# Fitting a minibinder to a putative DNA-binding protein

How can a small helical protein grip a surface that is partly oily and partly polar? Covering nonpolar side chains is usually favorable, but covering a charge or an amide strips away its water, so the binder must offer a partner in exchange. This site poses both problems at once. It belongs to a putative transposon-related DNA-binding protein from unclassified Caudoviricetes, and the sequence may be just one domain.

Target sequence: MDIMLKRMLSLIPKKENGKYVHGAKKEFCEAIGAPTNIVSEWEGGKTKSYRNYLYVVSAKYNVSVEWLKGETDEKGIKKGPIPEDEADNMMNPDYLKLNAANRAAIDAAIAAFLASQKSED

Starting binder, 89 residues: MSLEEEIEEMLDSIERTIERLKREAEGDEDLEEEVEQLELLHRGLKGVYERAMRRGNKAEAALNKLIDVLEFLAENVEDVEEEIEEANQ

Predicted starting complex, target first:
Amino acid sequence: MDIMLKRMLSLIPKKENGKYVHGAKKEFCEAIGAPTNIVSEWEGGKTKSYRNYLYVVSAKYNVSVEWLKGETDEKGIKKGPIPEDEADNMMNPDYLKLNAANRAAIDAAIAAFLASQKSED
Amino acid sequence: MSLEEEIEEMLDSIERTIERLKREAEGDEDLEEEVEQLELLHRGLKGVYERAMRRGNKAEAALNKLIDVLEFLAENVEDVEEEIEEANQ
């Protein structure tokens, strides 16, 4: 199983016997905007569409993209609120039409430039 | 090649591919919607880049992160391209 998929699925609550807690897969899918049966399809190897949810899983579960990609063992990130002037940009009609997965991707790009701007102080 | 040149080349290459996919998806509402999502994300990322350049915000870490997001977009473009090819066989 691919490391990204393993790490994504590790975020879904499991019982001590290794089976998912009842309803946990459905809650995970709803949180990231994915079809409710998609986790079973990922586990069966029918699709690699979990890659499309990289940034939204990162945002919803407070884990780094680098951890999901297997580039680091450090799991969590801390993320501050987006400043008000960037929130106004997010009211752009194009931004409002983005699905959750792609919106999270653009948010990650915005955050990177905001973080670099603040670090110069 | 500078990171800025790399980003600009990626934006241009992705744009050309998306424009082709728009034509190939015509008549299929589901494919048209998928291609529209690619176009919206591409336009948004281009806007983020252009705004950063106007503000002089050229931090290497931020440019590298934008490249990572553009790679994510490029992978999604390839996935939709493959889906369109399968639909048209």

Every structure and effect here comes from computational prediction, and none has been confirmed by experiment. Each mutant is built on, and compared with, the working design, the best so far. Changes are always in the binder, which approaches the target mainly through helix 2, helix 3 and the loop between them.

## The two helices and their loop

What comes of changing Asn57 to Leu in the loop, with Leu66 to Val and Phe72 to Trp in helix 3? The mutant is a predicted gain and becomes the working design. Leu57 gives up hydrogen bonds to the target's Phe113 backbone and Ser116, but lies against its Phe113 and Gln117. Val66 keeps the contact with that phenylalanine. Trp72 retains the target's Asn52, Tyr55 and Ala105, adds Leu54 and Asn102, and hydrogen-bonds to the target's Arg51 backbone. A larger ring with an NH donor plausibly suits this mixed patch, though all three changes share the result.

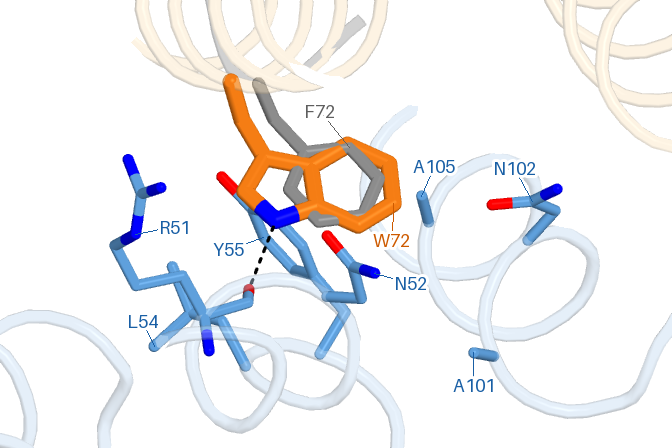
Phe72 to Trp near the target's Arg51, Leu54 and Tyr55, with the old side chain gray, the new one orange and target residues blue. Throughout, dashed lines are the polar contacts of just the one model drawn; the text goes by what most predictions agree on, which may be fewer bonds.

How about Arg43 to Met and Ala52 to Arg in helix 2, plus Asp79 to Lys in helix 3? This scores below the working design. Met43 and Lys79 give up salt bridges to the target's Asp94 and Arg51, respectively. Arg52 still meets the target's Phe113, but brings a charge to a nonpolar spot.

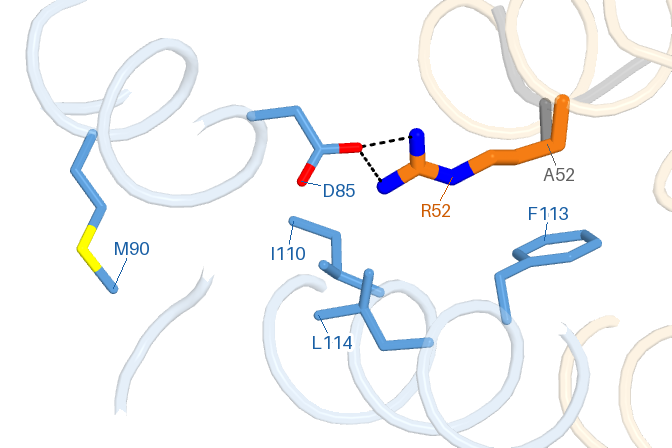
Ala52 to Arg beside the target's Met90, Phe113 and Leu114.

And Val48 to Thr in helix 2, with Ala59 to Thr in the loop? The pair is expected to make a stronger binder and is carried forward. Threonine is about valine's size, so Thr48 still touches the target's Ile110 and Phe113 while gaining a hydrogen bond to its Met90 backbone. Thr59 settles against the target's Ser116, and the binder's Gly44 backbone now bonds to the target's Asn92.

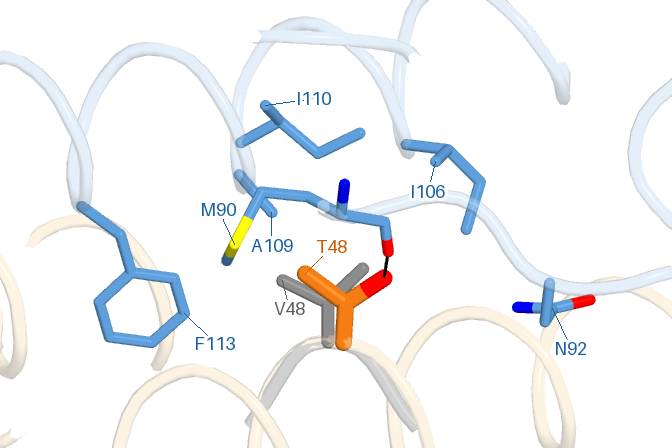
Val48 to Thr among the target's Met90, Ile110 and Phe113.

What if Leu41 goes to Met, Arg43 to Tyr and, in helix 3, Val69 to Leu? A large loss is predicted. Met41 and Leu69 both extend their contacts, reaching the target's Ala105. Tyr43, however, trades the salt bridge with the target's Asp94 for contact with its Asn92, and the binder's Gly44 and Arg51 lose hydrogen bonds to the target's backbone or Asn92. Extra packing apparently cannot replace these polar pairings.

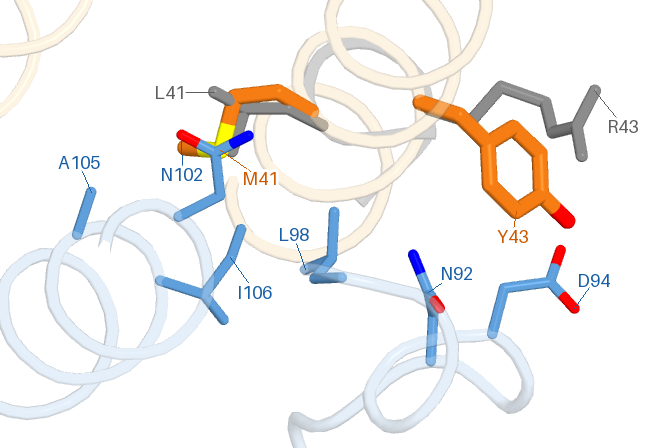
Leu41 to Met and Arg43 to Tyr near the target's Asn92, Asp94 and Ile106.

Where do Arg55 to Glu, late in helix 2, and Lys58 to Trp, in the loop, leave us? They are predicted to be harmful. Trp58 reaches the target's Phe113 and makes a backbone hydrogen bond to its Ser116. But Arg55 rested on the target's Met90, whereas the shorter, acidic Glu55 finds no lasting partner.

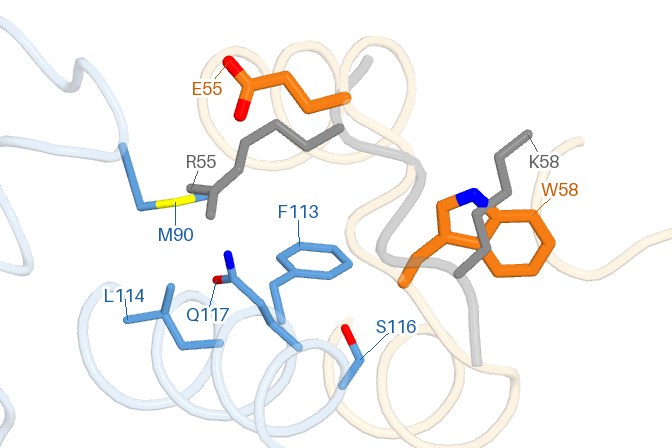
Arg55 to Glu and Lys58 to Trp by the target's Met90, Phe113 and Ser116.

## Along helix 2 and the start of helix 3

What happens with Leu41 to His, Arg43 to Tyr and Thr48 to Leu? The mutant scores far below the working design, and its placement on the target is too uncertain to read. It removes a leucine that covered the target's Asn102 and Ile106, the charge paired with its Asp94, and the hydroxyl beside its Met90 backbone. Any of these could matter.

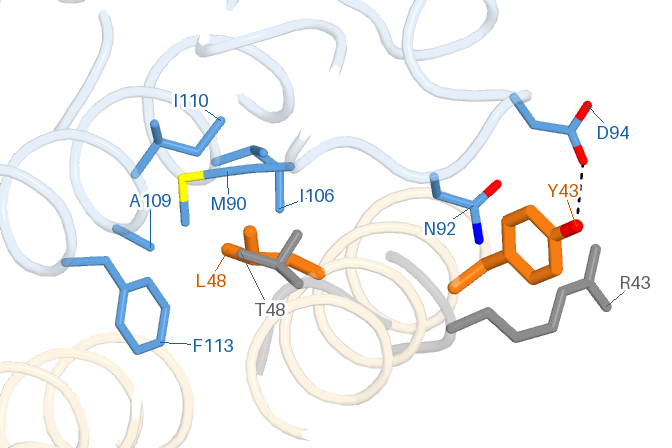
Arg43 to Tyr and Thr48 to Leu near the target's Met90, Asp94 and Phe113.

Now suppose Ala52 goes to Gly and, early in helix 3, Ala62 to Val? We expect a weaker binder. Both alanines flank the target's Phe113. Glycine nearly loses that contact and tends to destabilize helices. Val62 keeps it and reaches the target's Ser116, but the binder's Thr59 loses its hold on that serine.

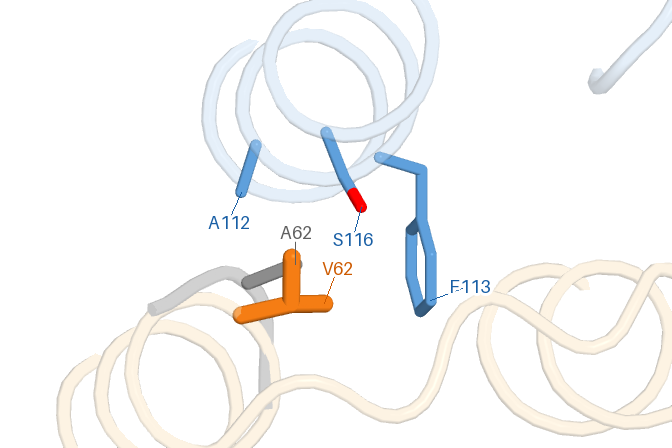
Ala62 to Val beside the target's Ala112, Phe113 and Ser116.

What of Gln37 to Leu with Arg43 to Lys, both in helix 2? Together they are predicted to be very harmful. Gln37 hydrogen-bonds to the target's Lys97 and Asn99 backbones and its Asn99 and Asn102 side chains. Leucine can make none of these bonds and only grazes the patch. Lys43 stays near the target's Asp94 without the salt bridge, so positive charge alone seems insufficient.

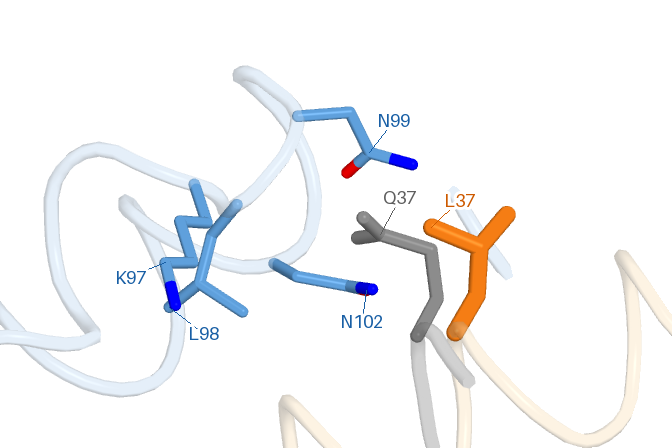
Gln37 to Leu facing the target's Lys97, Asn99 and Asn102.

How do Leu40 to Ala, Leu41 to Gln and Arg43 to Ala fare? They bring a large predicted loss, with no reliable arrangement of the complex. Leu40 lay along the target's Asp94 and Lys97, Leu41 covered its Ile106, and Arg43 paired with its Asp94. Removing nonpolar bulk and charge together probably leaves this stretch little to hold with.

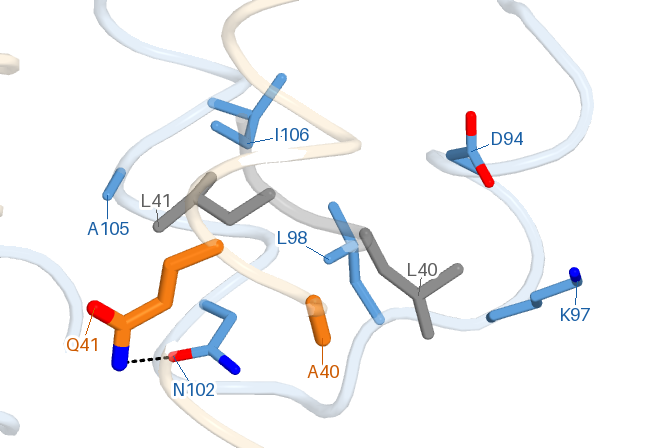
Leu40 to Ala and Leu41 to Gln near the target's Asp94, Lys97 and Ile106.

And the binder's Arg51 to Gln with Arg55 to His, toward the end of helix 2? This is expected to be a much weaker binder. The binder's Arg51 hydrogen-bonded to the target's Met90 and Met91 backbones, and Arg55 leaned on that Met90. Neither replacement keeps a stable contact, suggesting that this target loop favors long, basic side chains.

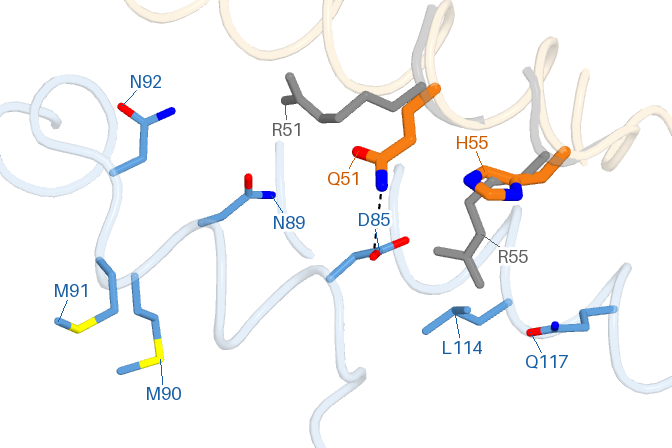
Arg51 to Gln and Arg55 to His along the target's Met90, Met91 and Asn92.

What follows from Gln37 to Tyr, Thr48 to Met and, in helix 3, Lys65 to Arg? The predicted loss is large, and the binding arrangement is unresolved. Bulkier groups replace the hydrogen-bonding Gln37 and Thr48, while Lys65 had formed a salt bridge with the target's Glu66. We cannot assign the cause to one change.

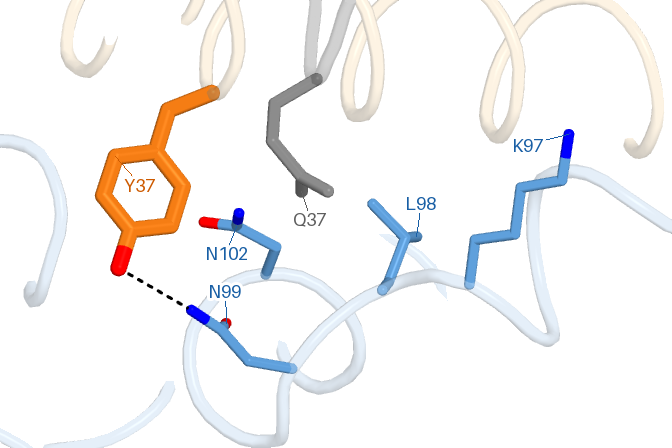
Gln37 to Tyr by the target's Lys97, Asn99 and Asn102.

Then what about Leu40 to Ile, Thr48 to Asp and Arg55 to Asp? This mutant scores well below the working design, by a large margin. Ile40 preserves leucine's contacts and adds the target's Leu98. Asp48, though, hardly meets the target's Ile110 and Phe113, probably because a carboxylate is costly to bury there. Asp55 disengages, and the binder's Arg51 loses its bonds to the target's backbone.

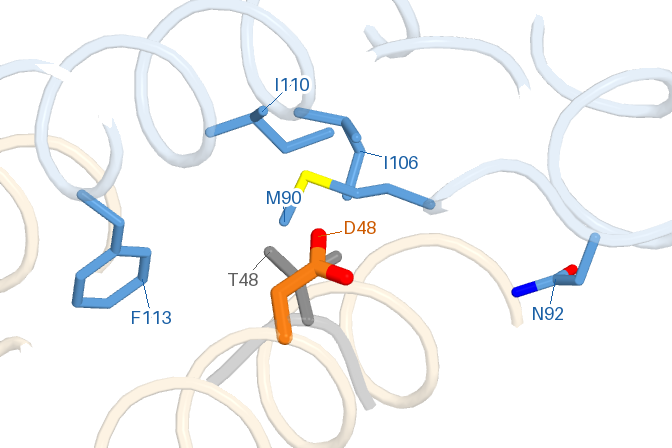
Thr48 to Asp near the target's Met90, Ile110 and Phe113.

## Helix 3 and its neighbors

What do Ala62 to Thr, Leu63 to Phe and Asn76 to Ile do in helix 3? They are predicted to be strongly harmful. Thr62 gains a hydrogen bond to the target's Ser116 and Ile76 meets its Arg51 and Asn52, while Phe63 makes no lasting contact. Over in helix 2, the binder's Gly44 and Arg51 lose their bonds to the target's Met90–Asn92 stretch, perhaps because added bulk shifts the helices.

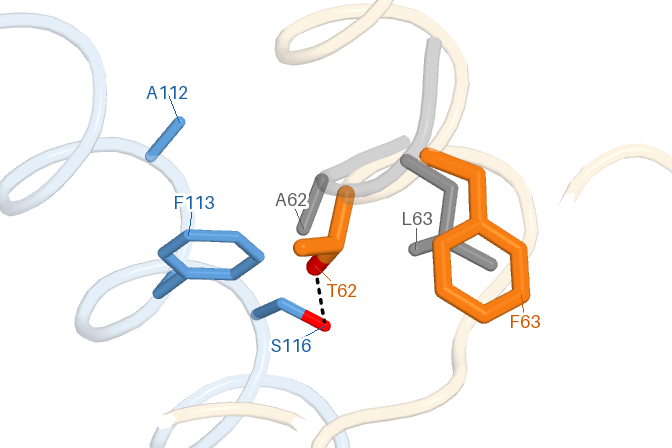
Ala62 to Thr and Leu63 to Phe near the target's Phe113 and Ser116.

How does the design respond to Thr48 to Ile, Trp72 to Phe and Glu85 to Lys? The result is a predicted loss. Ile48 touches more of the target but cannot hydrogen-bond to its Met90 backbone. Phe72 likewise keeps tryptophan's packing but loses the bond to the target's Arg51 backbone. Position 85, late in helix 3, stays out of contact. The missing donors are a plausible explanation.

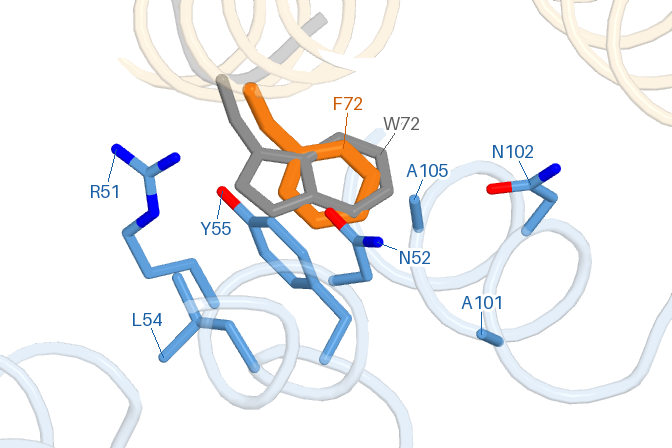
Trp72 to Phe among the target's Arg51, Leu54 and Tyr55.

What about the binder's Arg51 to Lys, Leu57 to Met and Asp79 to Trp? The set is predicted to be helpful and becomes the working design. Lys51, still long and basic, keeps the bond to the target's Met91 backbone and lies against its Met90. Met57 also reaches that methionine while retaining the target's Phe113 and Gln117. Trp79 exchanges a salt bridge for packing against the target's Arg51, and aromatic rings often pair well with arginine.

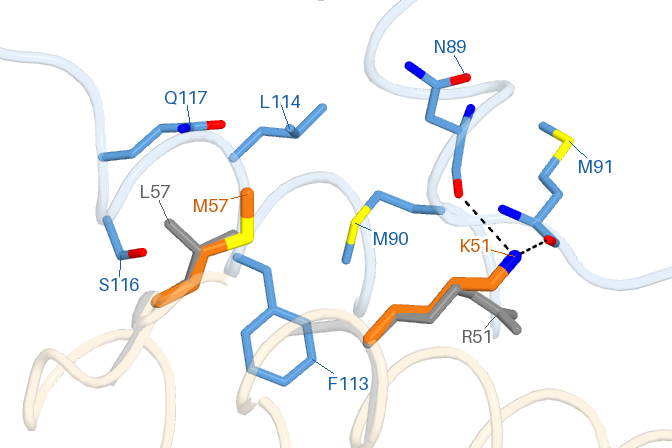
Arg51 to Lys and Leu57 to Met around the target's Met90, Met91 and Phe113.

And Ile14 to Met in helix 1, with Asp68 to Gly in helix 3? These are predicted to be harmless but no real help, so they are not kept. Position 14 has no steady target contact either way. Gly68 removes a negative charge near the target's Glu66, while the binder's Gly44 loses its bond to the target's Asn92. The effects may cancel, but the contacts do not settle it.

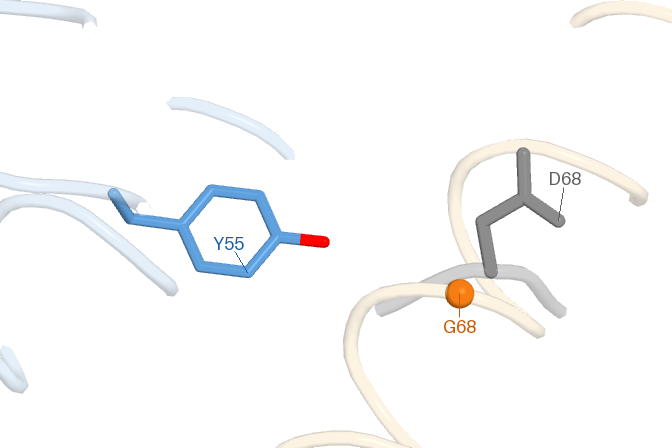
Asp68 to Gly beside the target's Tyr55.

## The whole interface

The best design carries Thr48, Lys51, Met57, Thr59, Val66, Trp72 and Trp79. It scores far above the start, with a confidently predicted interface.

Final sequence: MSLEEEIEEMLDSIERTIERLKREAEGDEDLEEEVEQLELLHRGLKGTYEKAMRRGMKTEAALNKVIDVLEWLAENVEWVEEEIEEANQ

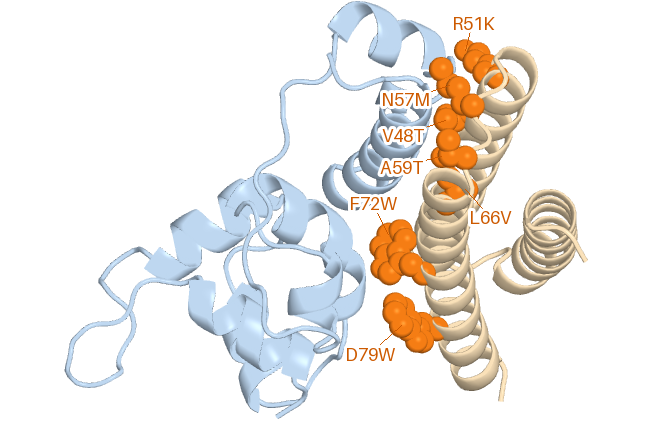
The final complex, with the target pale blue, the binder pale orange and side chains that differ from the start as orange spheres.

So what does this target want? Since changes came in groups, each preference is an inference. The predictions favor surrounding the target's Phe113 with the binder's Ala52, Met53, Met57, Ala62 and Val66, and covering its Ile106 with Leu41 and Leu45. They favor an amide at binder position 37 for the asparagine patch, leucine at 40, and arginine at 43 for the target's Asp94. Beside the target's Met90 and Met91, they favor a small hydroxyl-bearing residue at 48 and long, basic ones at 51 and 55. Tryptophans at 72 and 79 suit the region around the target's Arg51.

They disfavor acids at binder positions 48 and 55, polar replacements for Leu41, extra bulk at 48 and 62, and giving up the hydrogen bonds at 37, 48 or 72 for nonpolar contact alone.